Designing a minibinder against nicotinate-nucleotide adenylyltransferase

An arginine sits on a loop of our target, nicotinate-nucleotide adenylyltransferase from Thiofilum, where helices and loops of a 63-residue minibinder converge on it. The structures here are computed, and every effect described is a prediction of interface quality rather than a measurement.

Target sequence: MIGLLGGTFDPIHFGHLRIALEVADALDLEQVRFIPNRVPPHRRQPLASGAERLMMIQAAIQGESRFVADDRELRQDKTSYTVHTLQALHQEFPHQSWAFIIGVDAFLPLQSWFEWQNLFKLTHFIVVGRPGYALTNPSETAWFQPYLVDSVADLTRHSVGKVLPIGIQGLDISATQLRNMIAREQNPRYLTPDSVCAMIKAQQLYKNKV

Starting binder: MPKFTFWEMIGKLNQLYDYLSDEEYEEIAKLIIEYYFERGLASESQYEYAKKNPGEFPEGYFD

Mutations are always in the binder. Each variant is compared with the parent sequence, the best design up to that point.

1. Q: What do L20P, in the loop after helix 1, and Y25F, in helix 2, do together? A: The variant ranks far lower. In the parent sequence, the L20 backbone hydrogen-bonds to target H42 and R43, and Y25 rests against R43. Proline lacks a backbone NH and phenylalanine lacks tyrosine's hydroxyl, but with no reliable pose for the variant, the cause stays open.

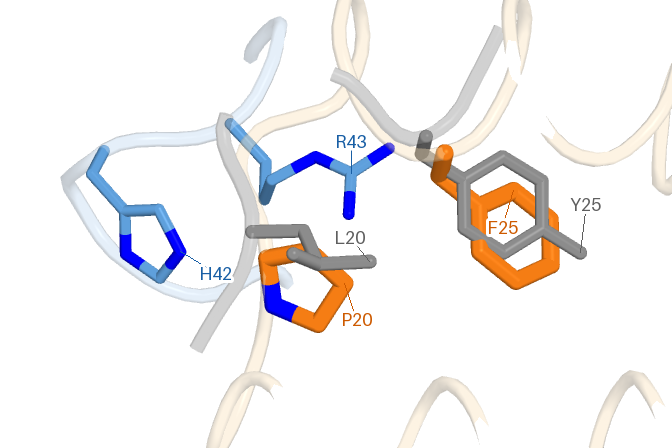
L20P and Y25F overlaid on the earlier pose near target H42 and R43, with old side chains gray, new ones orange and target residues blue. Throughout, dashed lines are the polar contacts of just the one model drawn; the discussion ignores those that don't recur across predictions.

2. Q: How do E59S and D63Q, in the binder's C-terminal tail, fare? A: The modelled interaction gets weaker. E59 lies against target Y81 and W113 and hydrogen-bonds to T82 and F114, whereas serine only grazes S80 and T82, perhaps lacking the reach. D63 bonds to target H13, H16, A175 and T176, while glutamine finds no lasting partner.

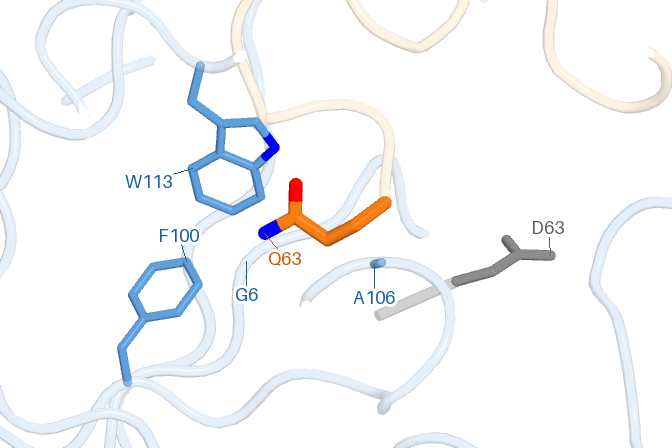
D63Q with target G6, F100, A106 and W113, the old binder overlaid on the new pose.

3. Q: What if Y25F is paired with L20K? A: This is expected to hurt badly. Neither new residue keeps a stable contact with the target, and binder N14 loses its bonds to target Y81 and S112. A lysine may be unwelcome near the positive R43, though Y25F, shared with variant 1, could explain both results.

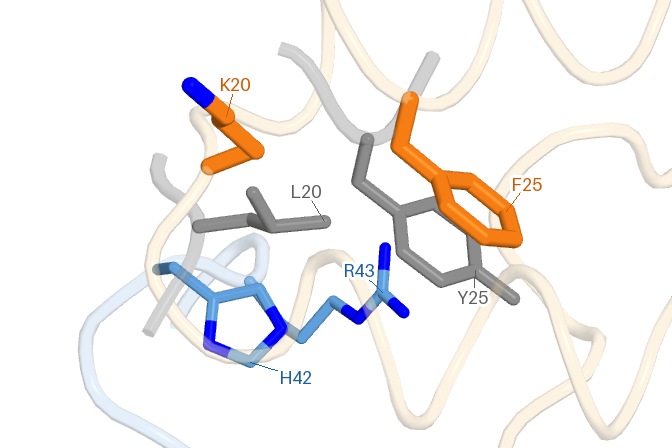
L20K and Y25F beside target H42 and R43.

4. Q: What follows from E26Q in helix 2 and E59L in the tail? A: The design ranks lower. Neutral glutamine gives up E26's salt bridge with target R44. Leucine cannot make E59's side-chain hydrogen bonds and just brushes target N37.

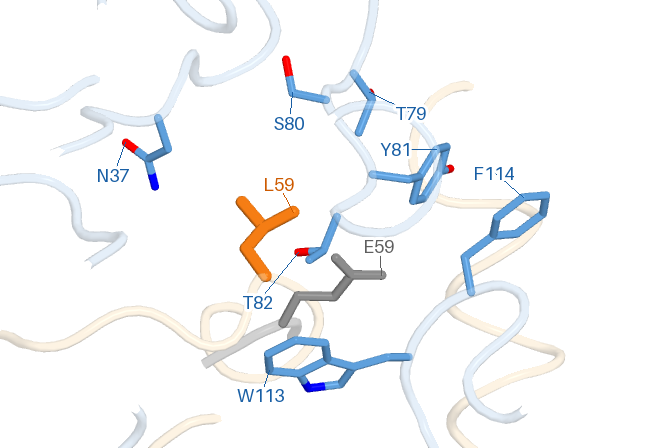
E59L with target N37, Y81, T82, W113 and F114.

5. Q: How about Y17L in helix 1, with S21P in the next loop? A: The modelled interaction gets much weaker. Y17 spreads across target P40, R43 and T79, but the smaller leucine touches only R43 and loses the backbone bond to it. Proline drops S21's faint contact with target H42 and R43, and may also distort the loop.

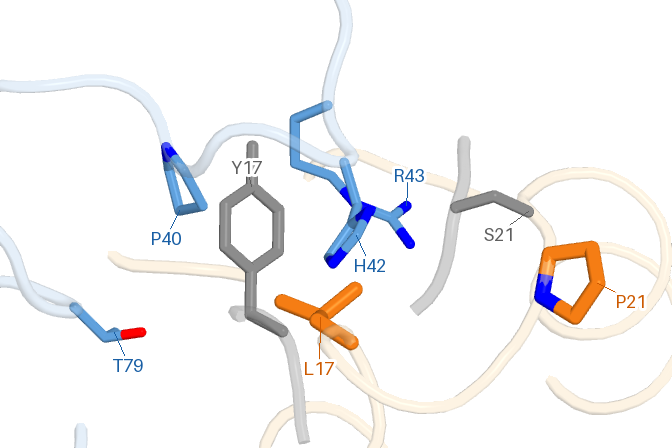
Y17L and S21P near target P40, H42, R43 and T79.

6. Q: What do D18T in helix 1 and S45Y in helix 3 bring? A: They are expected to hurt. Threonine keeps the backbone bond to target H42 and still touches T79, but loses D18's hydrogen bonds to T79. Y45 trades serine's bond to target E140 for one to the D105 backbone, and leans on L108 and E140.

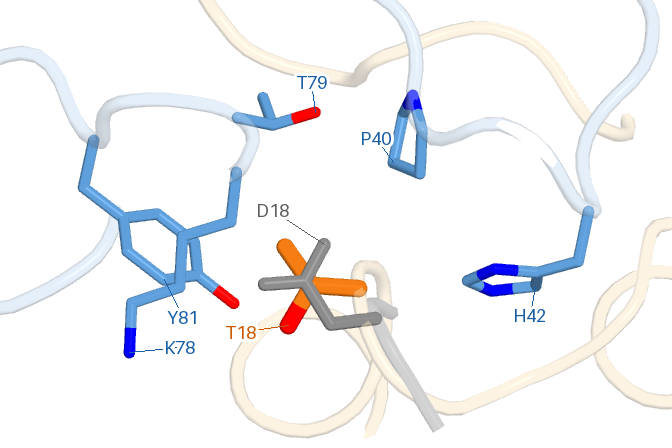
D18T with target H42, K78 and T79.

7. Q: What happens with D18N and Y19V, both in helix 1? A: The variant ranks higher. Asparagine keeps the bonds to target H42 and the T79 backbone, loses the one to T79's side chain, and now lies against K78. Position 19 only skims H42 with either residue. These small shifts do not clearly explain the gain, but both mutations enter the parent sequence.

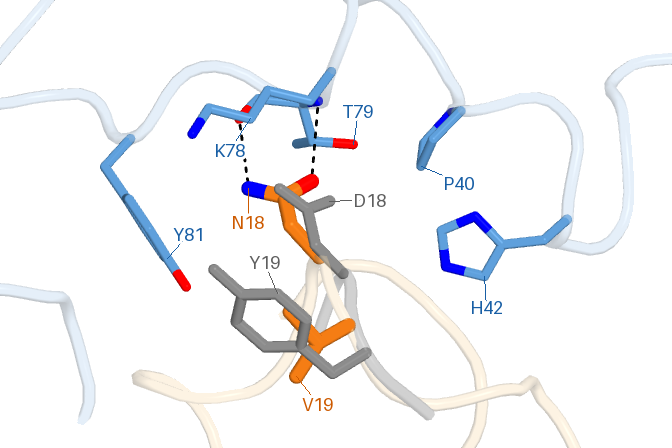
D18N and Y19V near target H42, K78 and T79.

8. Q: And reversing one of them, N18D, alongside F57G in the tail? A: The modelled interaction weakens. Aspartate regains the bond to target T79's side chain and leaves K78. Glycine removes the ring that rests on target T79 and Y81, and probably loosens the tail, so this is no clean test of position 18.

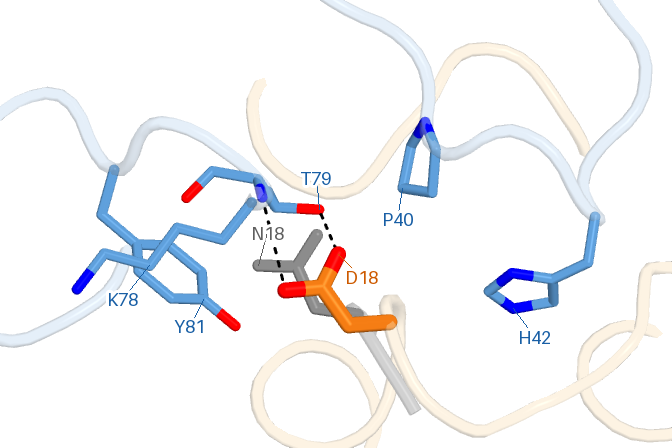
N18D beside target H42, K78 and T79.

9. Q: What do F62V and D63E do at the tip of the tail? A: The design ranks much lower. F62 nestles among target L5, I19, I101, I102, G103 and V128, a largely hydrophobic pocket that valine is probably too small to fill. Glutamate lengthens the acid that bonds to target T176. The variant's pose is too uncertain to give new contacts.

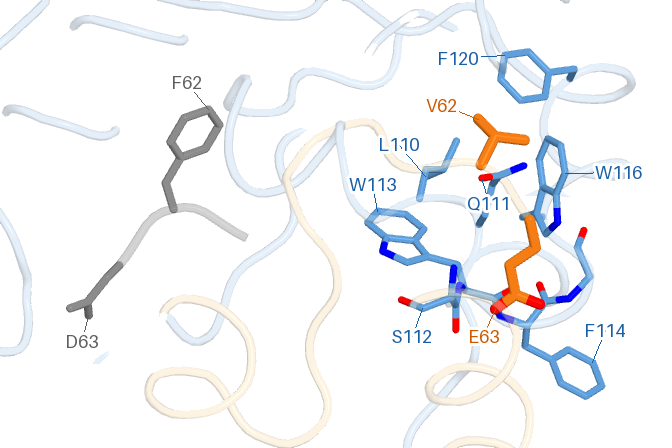
F62V and D63E overlaid on the earlier pose, with target residues L110 to W116 and F120.

10. Q: How does the binder take D22E in helix 2 with E59Y in the tail? A: A large drop in binding is predicted. E22 shifts the salt bridge from target R43 to R44. Y59 abandons the glutamate's contacts and merely grazes target T8, N37 and T79. Small, greasy and aromatic replacements have all left the E59 site, suggesting that it suits glutamate's length and carboxylate.

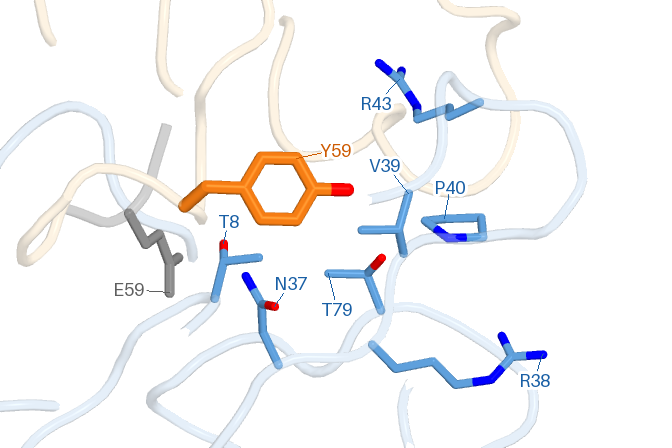
E59Y with target T8, N37 and T79, the old binder overlaid on the new pose.

11. Q: What about the loop mutations S21P and G55K? A: The modelled interaction becomes far weaker. K55 makes a backbone bond to target R44 in place of glycine's to R43, and P21 has no lasting contact. Binder N14 again loses its bonds to target Y81 and S112, as in variant 5, which casts suspicion on the shared proline.

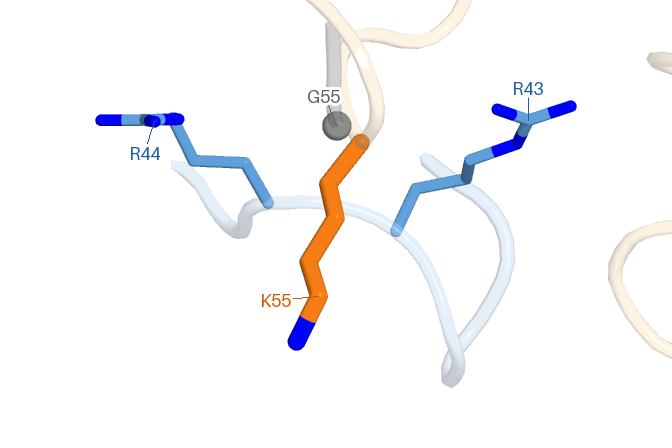
G55K beside target R43 and R44.

12. Q: What does D22E do with P58K, in the tail? A: The ranking is essentially unchanged, and the parent sequence stays. E22 still contacts target R44 but forms no salt bridge. K58 makes a backbone bond to target W113, which proline only brushes. Unless these effects cancel, E59Y is the likelier source of variant 10's drop.

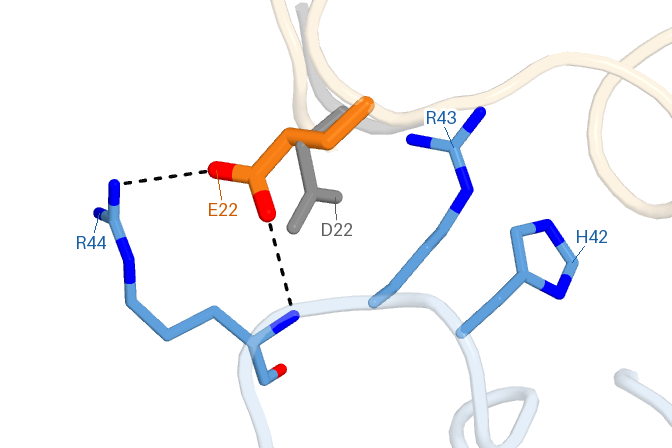
D22E with target H42, R43 and R44.

13. Q: How do N18Q in helix 1 and E56D in the tail compare? A: They are expected to hurt. Glutamine keeps asparagine's contacts with target H42, K78 and T79, and neither acid at 56 engages the target. Binder Y17 swaps target T79 for P40 and binder Y49 leaves target A106, but the contacts offer no clear explanation.

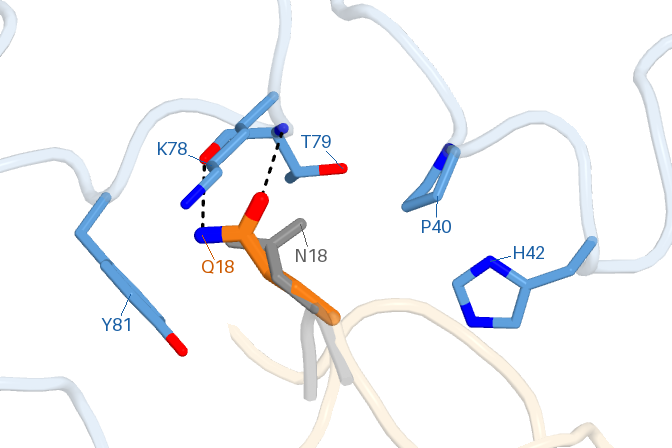
N18Q near target H42, K78 and T79.

14. Q: What comes of replacing two glycines, with G11P in helix 1 and G60M in the tail? A: The variant ranks far lower and has no dependable pose. G11 lightly touches target S112, and G60 skims A106 and W113. Proline may break the helix, or methionine may be too bulky for the spot.

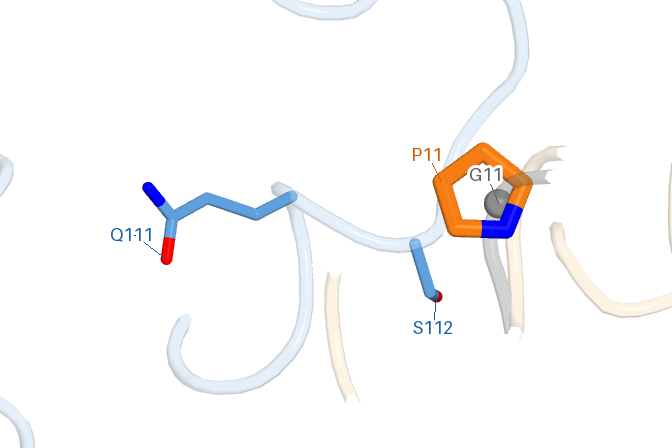
G11P beside target Q111 and S112.

15. Q: What is the effect of Q15F in helix 1 and Y25H in helix 2? A: The modelled interaction weakens sharply. F15 lies against target Y81 and F114 but loses Q15's backbone bond to Y81. H25 lets go of target R43. Every variant replacing Y25 has fallen far, hinting that tyrosine suits this arginine, although none changes it alone.

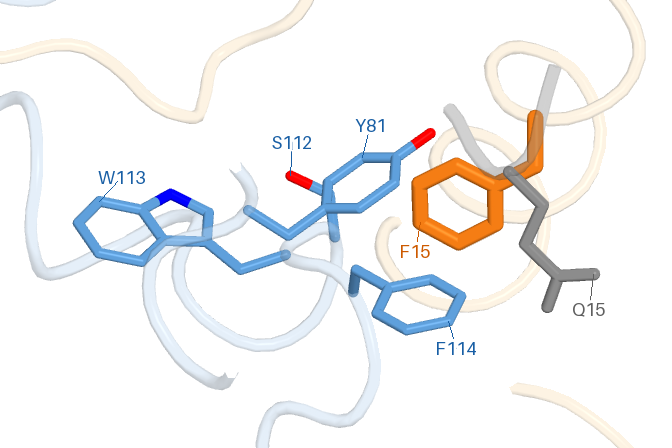
Q15F with target Y81, S112, W113 and F114.

16. Q: How do G55Y and G60A, both in the tail, turn out? A: The modelled interaction gets stronger. Y55 keeps the backbone bond to target R43, and both rests on and hydrogen-bonds to R44, as suits a polar aromatic beside an arginine. A60 only brushes target T8 and N37, while neighboring binder Y61 gains contact with target F100 and W113. Either mutation could be responsible, and both join the parent sequence.

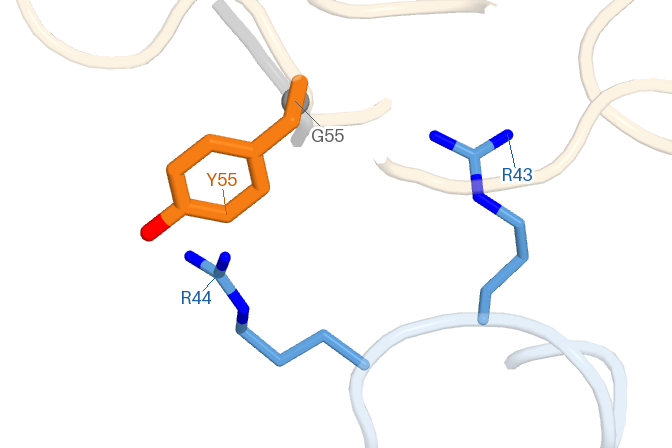
G55Y beside target R43 and R44.

17. Q: What about D22S in helix 2 with D63E in the tail? A: The design ranks lower. Serine stays on target R44 but cannot form D22's salt bridge with R43. Binder E23 and E26 gain salt bridges with R44, while Y55 loses its hydrogen bond to it. E63 preserves the bonds to target H13, A175 and T176, making F62V the likelier cause in variant 9.

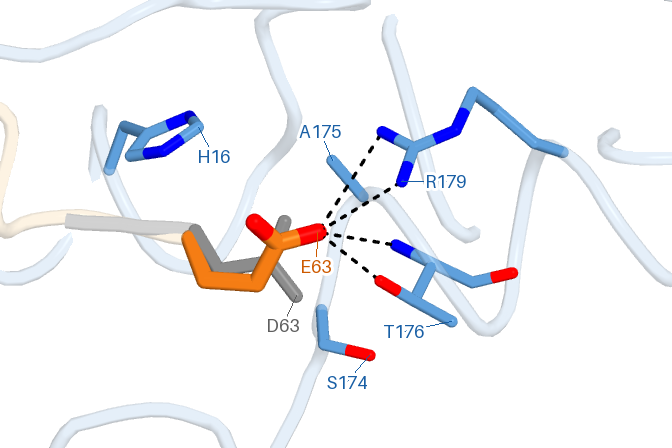
D63E with target H16, A175, T176 and R179.

18. Q: What do W7T in helix 1 and Y61L in the tail do? A: They are expected to hurt greatly. T7 still touches target P109, Q111 and S112, with far less surface to offer than tryptophan. L61 stays against target G6, F100, I102 and W113, but loses A106 and tyrosine's hydrogen bond to the G6 backbone.

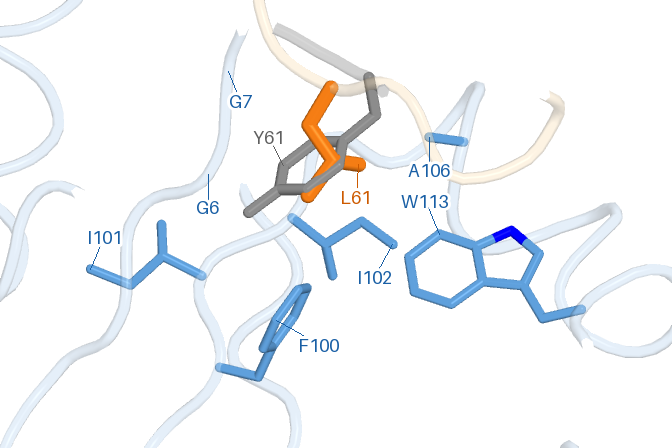
Y61L among target G6, F100, I102, A106 and W113.

The best design is variant 16, carrying D18N, Y19V, G55Y and G60A. It ranks far higher than the start, and its interface is predicted with confidence.

Final binder: MPKFTFWEMIGKLNQLYNVLSDEEYEEIAKLIIEYYFERGLASESQYEYAKKNPYEFPEAYFD

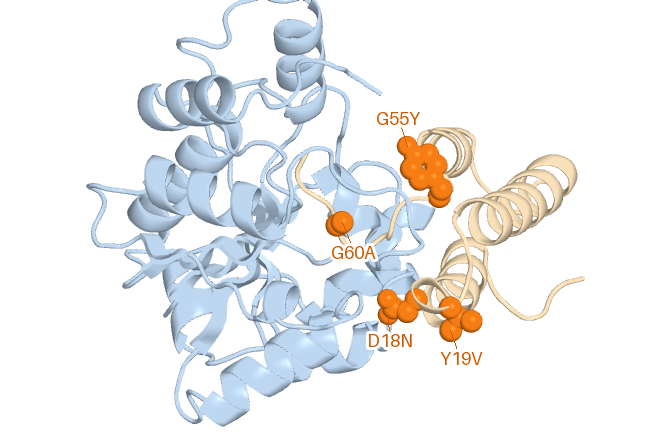
The final complex, with the target pale blue, the binder pale orange and the mutated side chains as orange spheres.

What does this target want? Because the mutations come in pairs, each preference is an inference. The predictions favor a tail with hydrophobic F62 in the pocket around target I19 and I102, aromatic Y61 bonding to target G6, and F57 on target Y81. They also favor glutamate at 59 for target T82 and F114, and an acid at 63 for target T176.

Around target R43 and R44, they favor tyrosines at binder 17, 25 and 55 and an acid at 22. Helix 1 does best with W7 over target P109 and N18 beside target K78 and T79. They argue against shrinking the aromatic side chains, replacing E59, adding bulk at 60, or putting proline in helix 1 or the loop after it.